Designing a minibinder against mouse Oncostatin-M

The target is mouse Oncostatin-M, a cytokine of the interleukin-6 family. Its sequence is: NRGCSNSSSQLLSQLQNQANLTGNTESLLEPYIRLQNLNTPDLRAACTQHSVAFPSEDTLRQLSKPHFLSTVYTTLDRVLYQLDALRQKFLKTPAFPKLDSARHNILGIRNNVFCMARLLNHSLEIPEPTQTDSGASRSTTTPDVFNTKIGSCGFLWGYHRFMGSVGRVFREWDDGSTRSRR

The starting binder has 65 residues and three helices: MKKTKRKMTKEERKQFKLIYKYGKHLAKIRNASEEDYEKLRRLREYIEMGIRVDEALEIIEYFLQ

Folding the sequences together gives this model.
């Protein structure tokens, strides 16, 4: 029942770096676009217009630190579920190794978020239903029966934007003047 | 005799436009035959005859394998 050995400053630095690197679209979205033959300007634009809702950066900034950590944790759970669903589509084809890498990185981020919450004496036990997940929302695979291929693309685009926002919020935790804030 | 030819909704037209561009891109990649391009050009007509727009994507992927 261990796994938290880093100091608060070490965890924050790791989370900032992990979120920024995970927000890079070459880590998952761009390889997906190439694999799915969506690499024309019009098809790529459709990915950004068919985005899936994630917590906005403004929403994330308004959360207390404990609520922010809980929101990131549960959102990453939803992402893991959707990535596992996407992986099922590649069981018979050559591996999509960027998907495995992304999953591994998200697990690491989630563990670091858990550890940060412990250091802040905050429980991550959030009363949020996790099964059907974003089924109530416009997950990448739901109401757009026309094209799950584009829906998945929009989900990945939203995921990368979300991770970018997470990284920027974490940087504000360590921005010199804000560190002394209450 | 007149079949129930329907008008596509605004959303269906947007979806079809995207699916058609995808089909042309895939046809180019796969060096598709003129017969396959003709099938692509007829997809709009099929949708107006009752095929759902999402079914058009499945048809494209089937014949452009």

The site considered here joins two stretches of the target: helix and loop from Gln36 to Ala46, and a helical segment from Thr142 to Lys149. All structures and binding outcomes here are computed, not measured. Each mutant is made from the best design so far and compared with it.

True or false: changing binder histidine 25 to glutamine and arginine 30 to threonine would boost affinity. Both sit in helix 1, and their contacts are unknown because the starting binder cannot be placed reliably on the target.

Prediction: False; affinity stays about level. This mutant also lacks a dependable placement, and the starting design is kept.

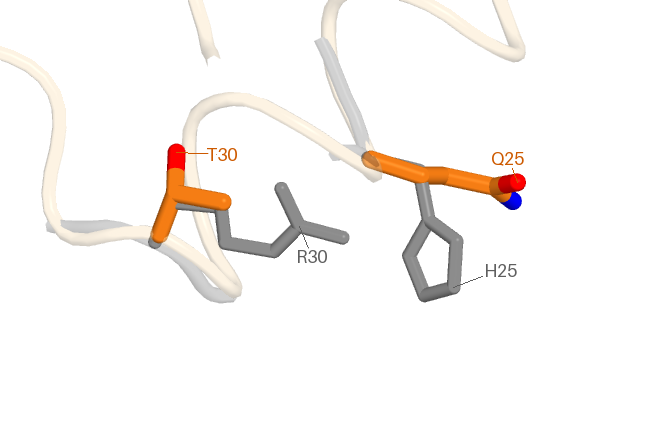
Histidine 25 to glutamine and arginine 30 to threonine, with the old binder overlaid on the new pose, old side chains gray and new ones orange; target residues, blue in close-ups, are too distant to appear. Throughout, dashed lines are the polar contacts of just the one model drawn; the description keeps to bonds found in a majority of the models.

Does changing histidine 25 to asparagine, with leucine 57 to isoleucine in helix 3, compromise recognition of the target? Neither original residue has contacts that can be assigned.

Prediction: Yes, recognition is compromised. The binding arrangement remains uncertain, so contacts cannot explain the decline, and both substitutions are dropped.

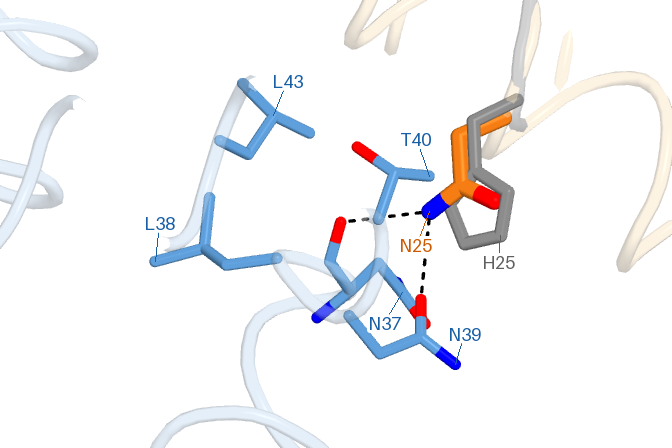
Histidine 25 to asparagine, with target Asn37, Leu38, Asn39, Thr40 and Leu43.

What happens to target engagement on changing tyrosine 22 to serine and isoleucine 29 to leucine? Both belong to helix 1, again with no established partners.

Prediction: Probably weaker engagement. Neither version docks convincingly, which leaves the cause open, and the starting design stays.

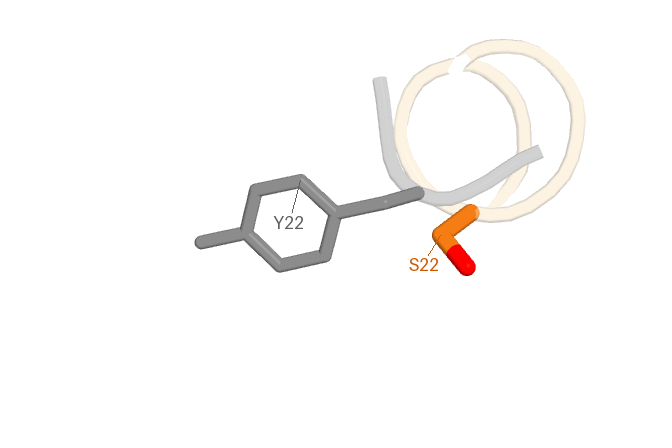
Tyrosine 22 to serine, with the old binder overlaid on the new pose and no target residue near enough to draw.

Does changing glycine 23 to alanine and arginine 30 to tyrosine improve complementarity with the target? These helix 1 residues likewise have no known contacts.

Prediction: Yes, binding improves greatly, and this becomes the best design so far. The binder now takes a defined position, although Ala23 makes no lasting target contact and Tyr30 only grazes target Asn37. Alanine favors a helix more than glycine does and may steady helix 1, but the two substitutions cannot be credited separately here.

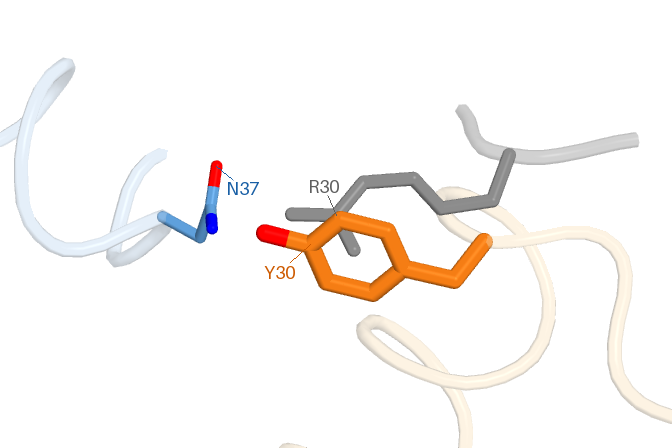
Arginine 30 to tyrosine, beside target Asn37.

True or false: changing aspartate 54 to glutamate and leucine 57 to lysine would raise affinity. In helix 3, Asp54 has no regular target partner, while Leu57 rests against target Pro143.

Prediction: False; affinity is about the same, and neither substitution is kept. Lys57 loses the proline contact, while binder Ile60 and Leu64 pick up target Thr142, perhaps offsetting the loss.

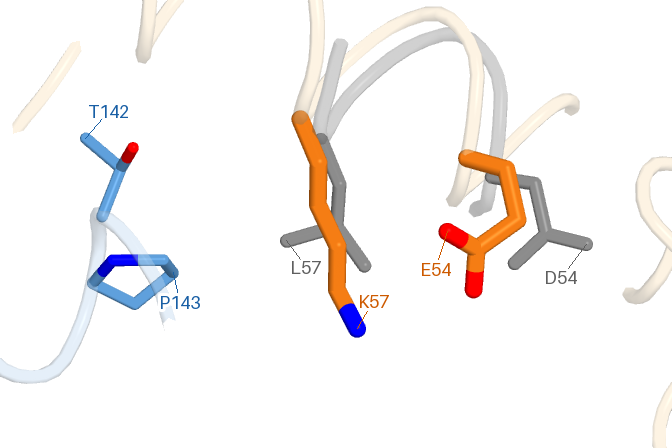
Leucine 57 to lysine and aspartate 54 to glutamate, with target Thr142 and Pro143.

Does changing glutamine 15 to asparagine and glutamate 61 to lysine compromise recognition? Gln15 in helix 1 hydrogen-bonds to target Asn147, and Glu61 in helix 3 has no consistent target contact.

Prediction: No, recognition improves, and both substitutions are carried forward. Asn15 keeps the hydrogen bond, Lys61 brushes target Thr142, and binder Ile60 and Leu64 settle against that same threonine. The shorter amide may draw the surfaces together, or the charge reversal may help seat helix 3.

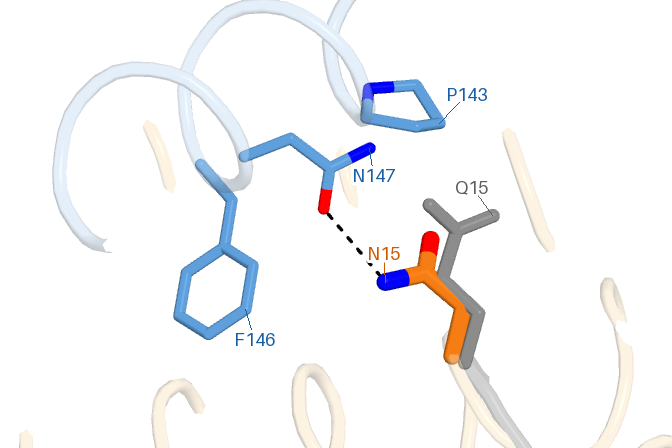
Glutamine 15 to asparagine, with target Pro143, Phe146 and Asn147.

How does engagement respond to changing asparagine 15 back to glutamine and lysine 61 to aspartate? Asn15 bonds to target Asn147, and Lys61 lightly contacts target Thr142.

Prediction: Probably weaker engagement, so Asn15 and Lys61 stay. Gln15 retains the Asn147 bond, Asp61 hydrogen-bonds to Thr142, including its backbone, and binder Gln65 bonds to target Arg138 and Thr142. These gains do not explain the decline. Exposed hydrogen bonds may add little, since they replace bonds to water.

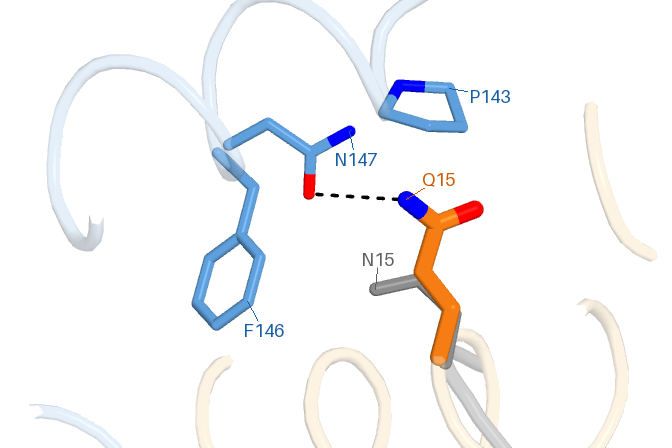
Asparagine 15 to glutamine, with target Pro143, Phe146 and Asn147.

Is complementarity improved by changing leucine 18 to tryptophan and tyrosine 30 to serine? Leu18 in helix 1 nestles against target Leu43, Ala46 and Phe146, while Tyr30 just reaches target Asn37.

Prediction: No, binding worsens, and the mutant is set aside. Trp18 keeps Ala46 and Phe146 but trades Leu43 for Asp42, and Ser30 has no steady partner. Binder His25 picks up Leu43, while Asn15 loses its bond to target Asn147. The large indole may fit this hydrophobic patch poorly, though the serine could also contribute.

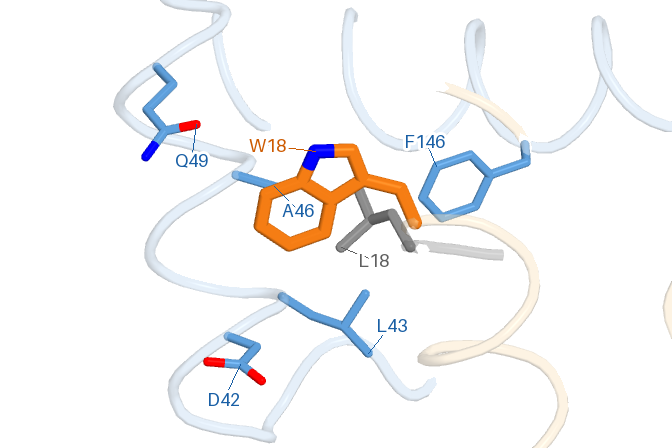
Leucine 18 to tryptophan, with target Asp42, Leu43, Ala46, Gln49 and Phe146.

True or false: changing asparagine 15 to methionine and tyrosine 22 to valine would boost affinity. Asn15 bonds to target Asn147. Tyr22 hydrogen-bonds to the backbone of target Gln36 and lies against Asn37, Leu38, Leu43, Phe146 and Lys149.

Prediction: False; affinity falls sharply, and neither substitution is kept. The binder no longer finds a reliable position. Valine is probably too short to bridge the two target stretches as tyrosine does, and methionine lacks the amide that bonds to Asn147.

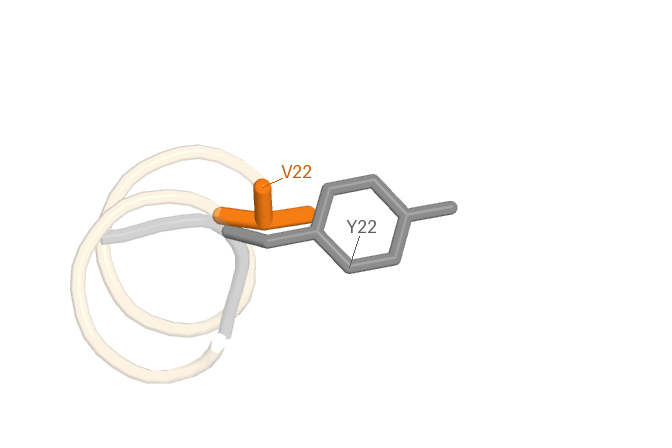
Tyrosine 22 to valine, with the old binder overlaid on the new pose and no target residue within drawing range.

Does recognition suffer on changing isoleucine 19 to phenylalanine and lysine 61 to tyrosine? Ile19 in helix 1 presses on target Pro143 and Phe146, and Lys61 skims target Thr142.

Prediction: Yes, recognition suffers, and the best design so far stands. The binder shifts, with Phe19 keeping only Phe146 and Tyr61 grazing Pro143. Binder Glu11 and Glu12 reach target Ser139 and Thr141, Asn15 swaps target Asn147 for Thr140, and Leu57 and Ile60 lose their packing. The added rings may push the binder into a poorer arrangement.

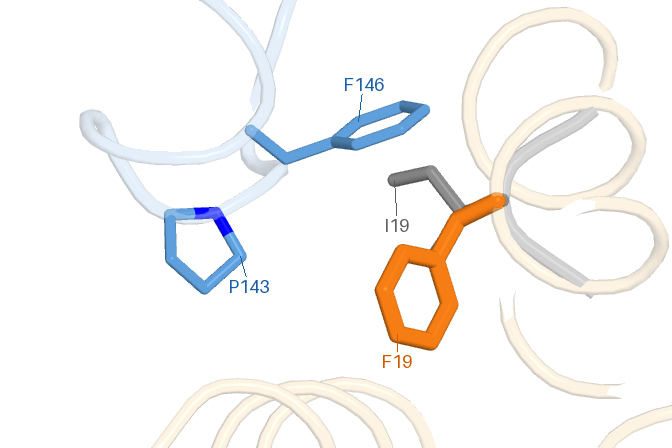
Isoleucine 19 to phenylalanine, with target Pro143 and Phe146.

What follows for engagement from changing lysine 21 to arginine and leucine 64 to tyrosine? Lys21 in helix 1 lies against target Asp42 and forms a salt bridge with it. Leu64 in helix 3 contacts target Thr142.

Prediction: Probably much weaker engagement, so both are discarded. Tyr64 still meets Thr142, but Arg21 hardly reaches Asp42 and the salt bridge is gone. Binder His25 gains contacts with target Asn37 and Leu43, while binder Leu18, Tyr22 and Ile60 lose theirs with Leu43, Asn37 and Thr142, respectively. Arginine preserves the charge, so the shape of either new side chain may be responsible.

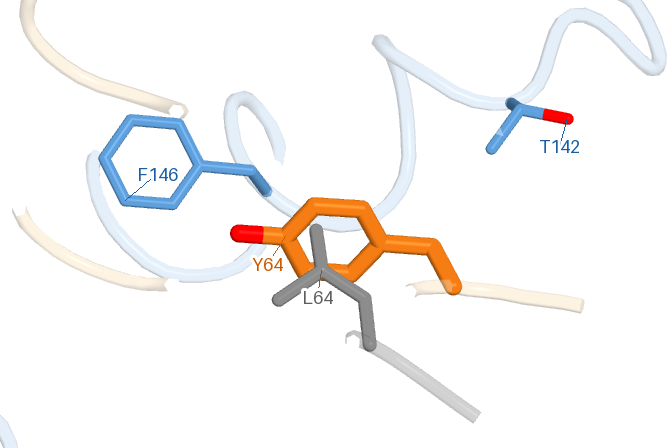
Leucine 64 to tyrosine, with target Thr142 and Phe146.

Does changing tyrosine 30 to lysine and aspartate 36 to glutamate improve the fit? Tyr30 has a glancing contact with target Asn37, and binder Asp36 in helix 2 has no persistent one.

Prediction: Yes, binding improves slightly, and both are carried forward. Neither new residue holds a target contact, so contacts do not explain the gain. Tyr30 appears dispensable, which hints that Ala23 matters more in the earlier pair.

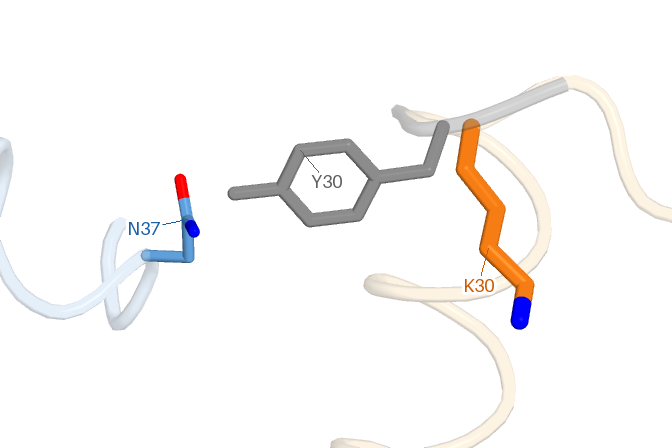
Tyrosine 30 to lysine, with target Asn37.

True or false: changing tyrosine 22 to histidine and leucine 57 to tryptophan would increase affinity. Tyr22 now hydrogen-bonds to target Lys149 and the Gln36 backbone while touching Asn37, Leu38, Leu43 and Phe146. Leu57 sits on target Pro143.

Prediction: False; affinity drops steeply, and the mutant is rejected. His22 keeps most of these partners but loses Leu38 and moves its backbone bond to Asn37. Trp57 stays on Pro143, and binder Leu18 gains target Asp42. However, binder Asn15, Ile19 and Ile60 let go of Asn147, Pro143 and Thr142, respectively, suggesting that one or both new rings disturb how the helices sit.

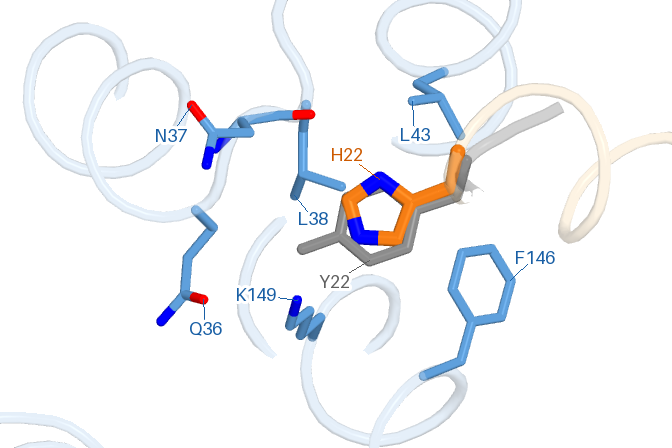
Tyrosine 22 to histidine, with target Gln36, Asn37, Leu38, Leu43, Phe146 and Lys149.

Is recognition compromised by changing leucine 18 to phenylalanine and lysine 61 to asparagine? Leu18 contacts target Leu43, Ala46 and Phe146, and Lys61 now rests against target Thr142.

Prediction: Yes, severely, and neither is kept. Phe18 loses Leu43, and Asn61 moves to target Pro143. Binder Tyr22 and Leu64 gain packing on target Lys149 and Val145, but Ile19 and Leu57 leave Pro143, and Asn15 loses its hydrogen bond. Both mutants with an aromatic at position 18 lose that bond, suggesting that leucine fits better, although each carries a second substitution.

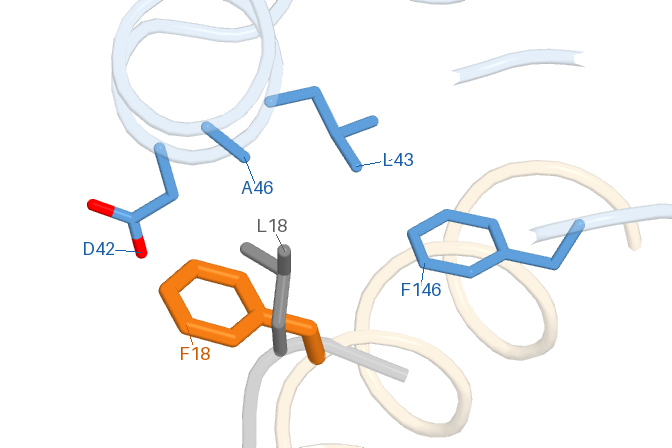
Leucine 18 to phenylalanine, with target Asp42, Leu43, Ala46 and Phe146.

What is the consequence for engagement of changing tyrosine 22 to valine and lysine 61 to serine? Tyr22 spans the site between target Gln36 and Lys149, and Lys61 leans on target Thr142.

Prediction: Probably far weaker engagement, and the mutant is dropped. The binder cannot be placed reliably even with Asn15 present. Both valine mutants behave this way, pointing to the loss of the bridging tyrosine as the likely cause.

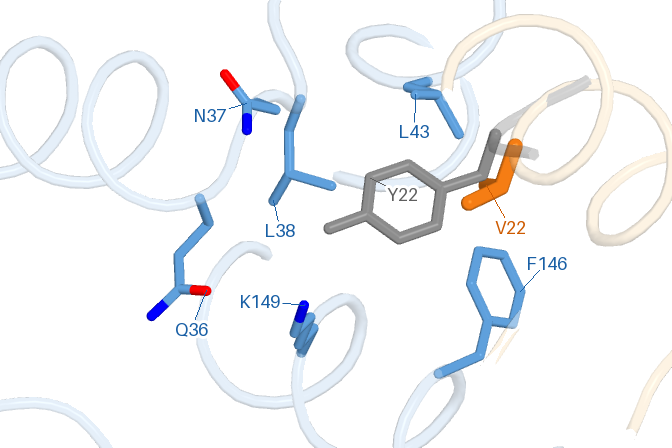
Tyrosine 22 to valine, with target Gln36, Asn37, Leu38, Leu43, Phe146 and Lys149.

The best design overall carries glutamine 15 to asparagine, glycine 23 to alanine, arginine 30 to lysine, aspartate 36 to glutamate and glutamate 61 to lysine. It has a confidently modelled interface and is predicted to bind far better than the start. Its sequence is: MKKTKRKMTKEERKNFKLIYKYAKHLAKIKNASEEEYEKLRRLREYIEMGIRVDEALEIIKYFLQ

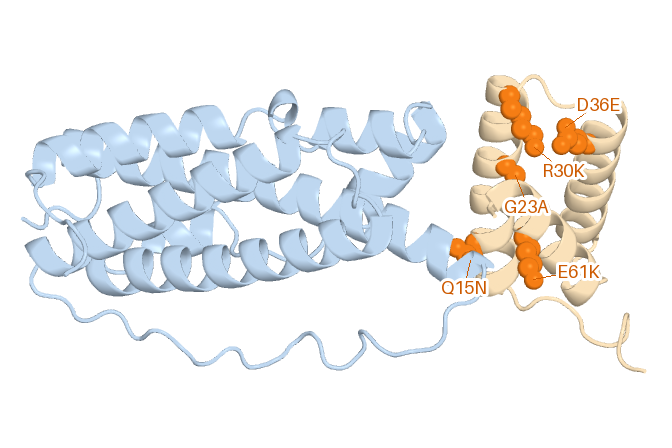
The final complex, with the target pale blue, the binder pale orange and side chains that differ from the start as orange spheres.

The predictions favor a binder whose first helix bridges both stretches of the site. At its center, Tyr22 offers a ring to target Leu38, Leu43 and Phe146 and hydrogen bonds to Gln36 and Lys149. Medium aliphatic side chains, Leu18 and Ile19, cover the hydrophobic surface of target Leu43, Ala46, Pro143 and Phe146. Around them, the short amide of Asn15 meets target Asn147, Lys21 pairs with target Asp42, and His25 bonds to target Asn39 while joining Leu26 and Ile29 against Asn37. Alanine at position 23 probably supports this helix.

On helix 3, the favored design lays Leu57 on target Pro143 and sets Ile60, Lys61 and Leu64 around target Thr142. With the caution that substitutions come in pairs, the predictions argue against smaller residues at binder position 22, aromatics at 18 or 19, an acid at 61, and arginine at 21 combined with tyrosine at 64. They favor side chains that fit together across the site over extra bulk or extra hydrogen bonds.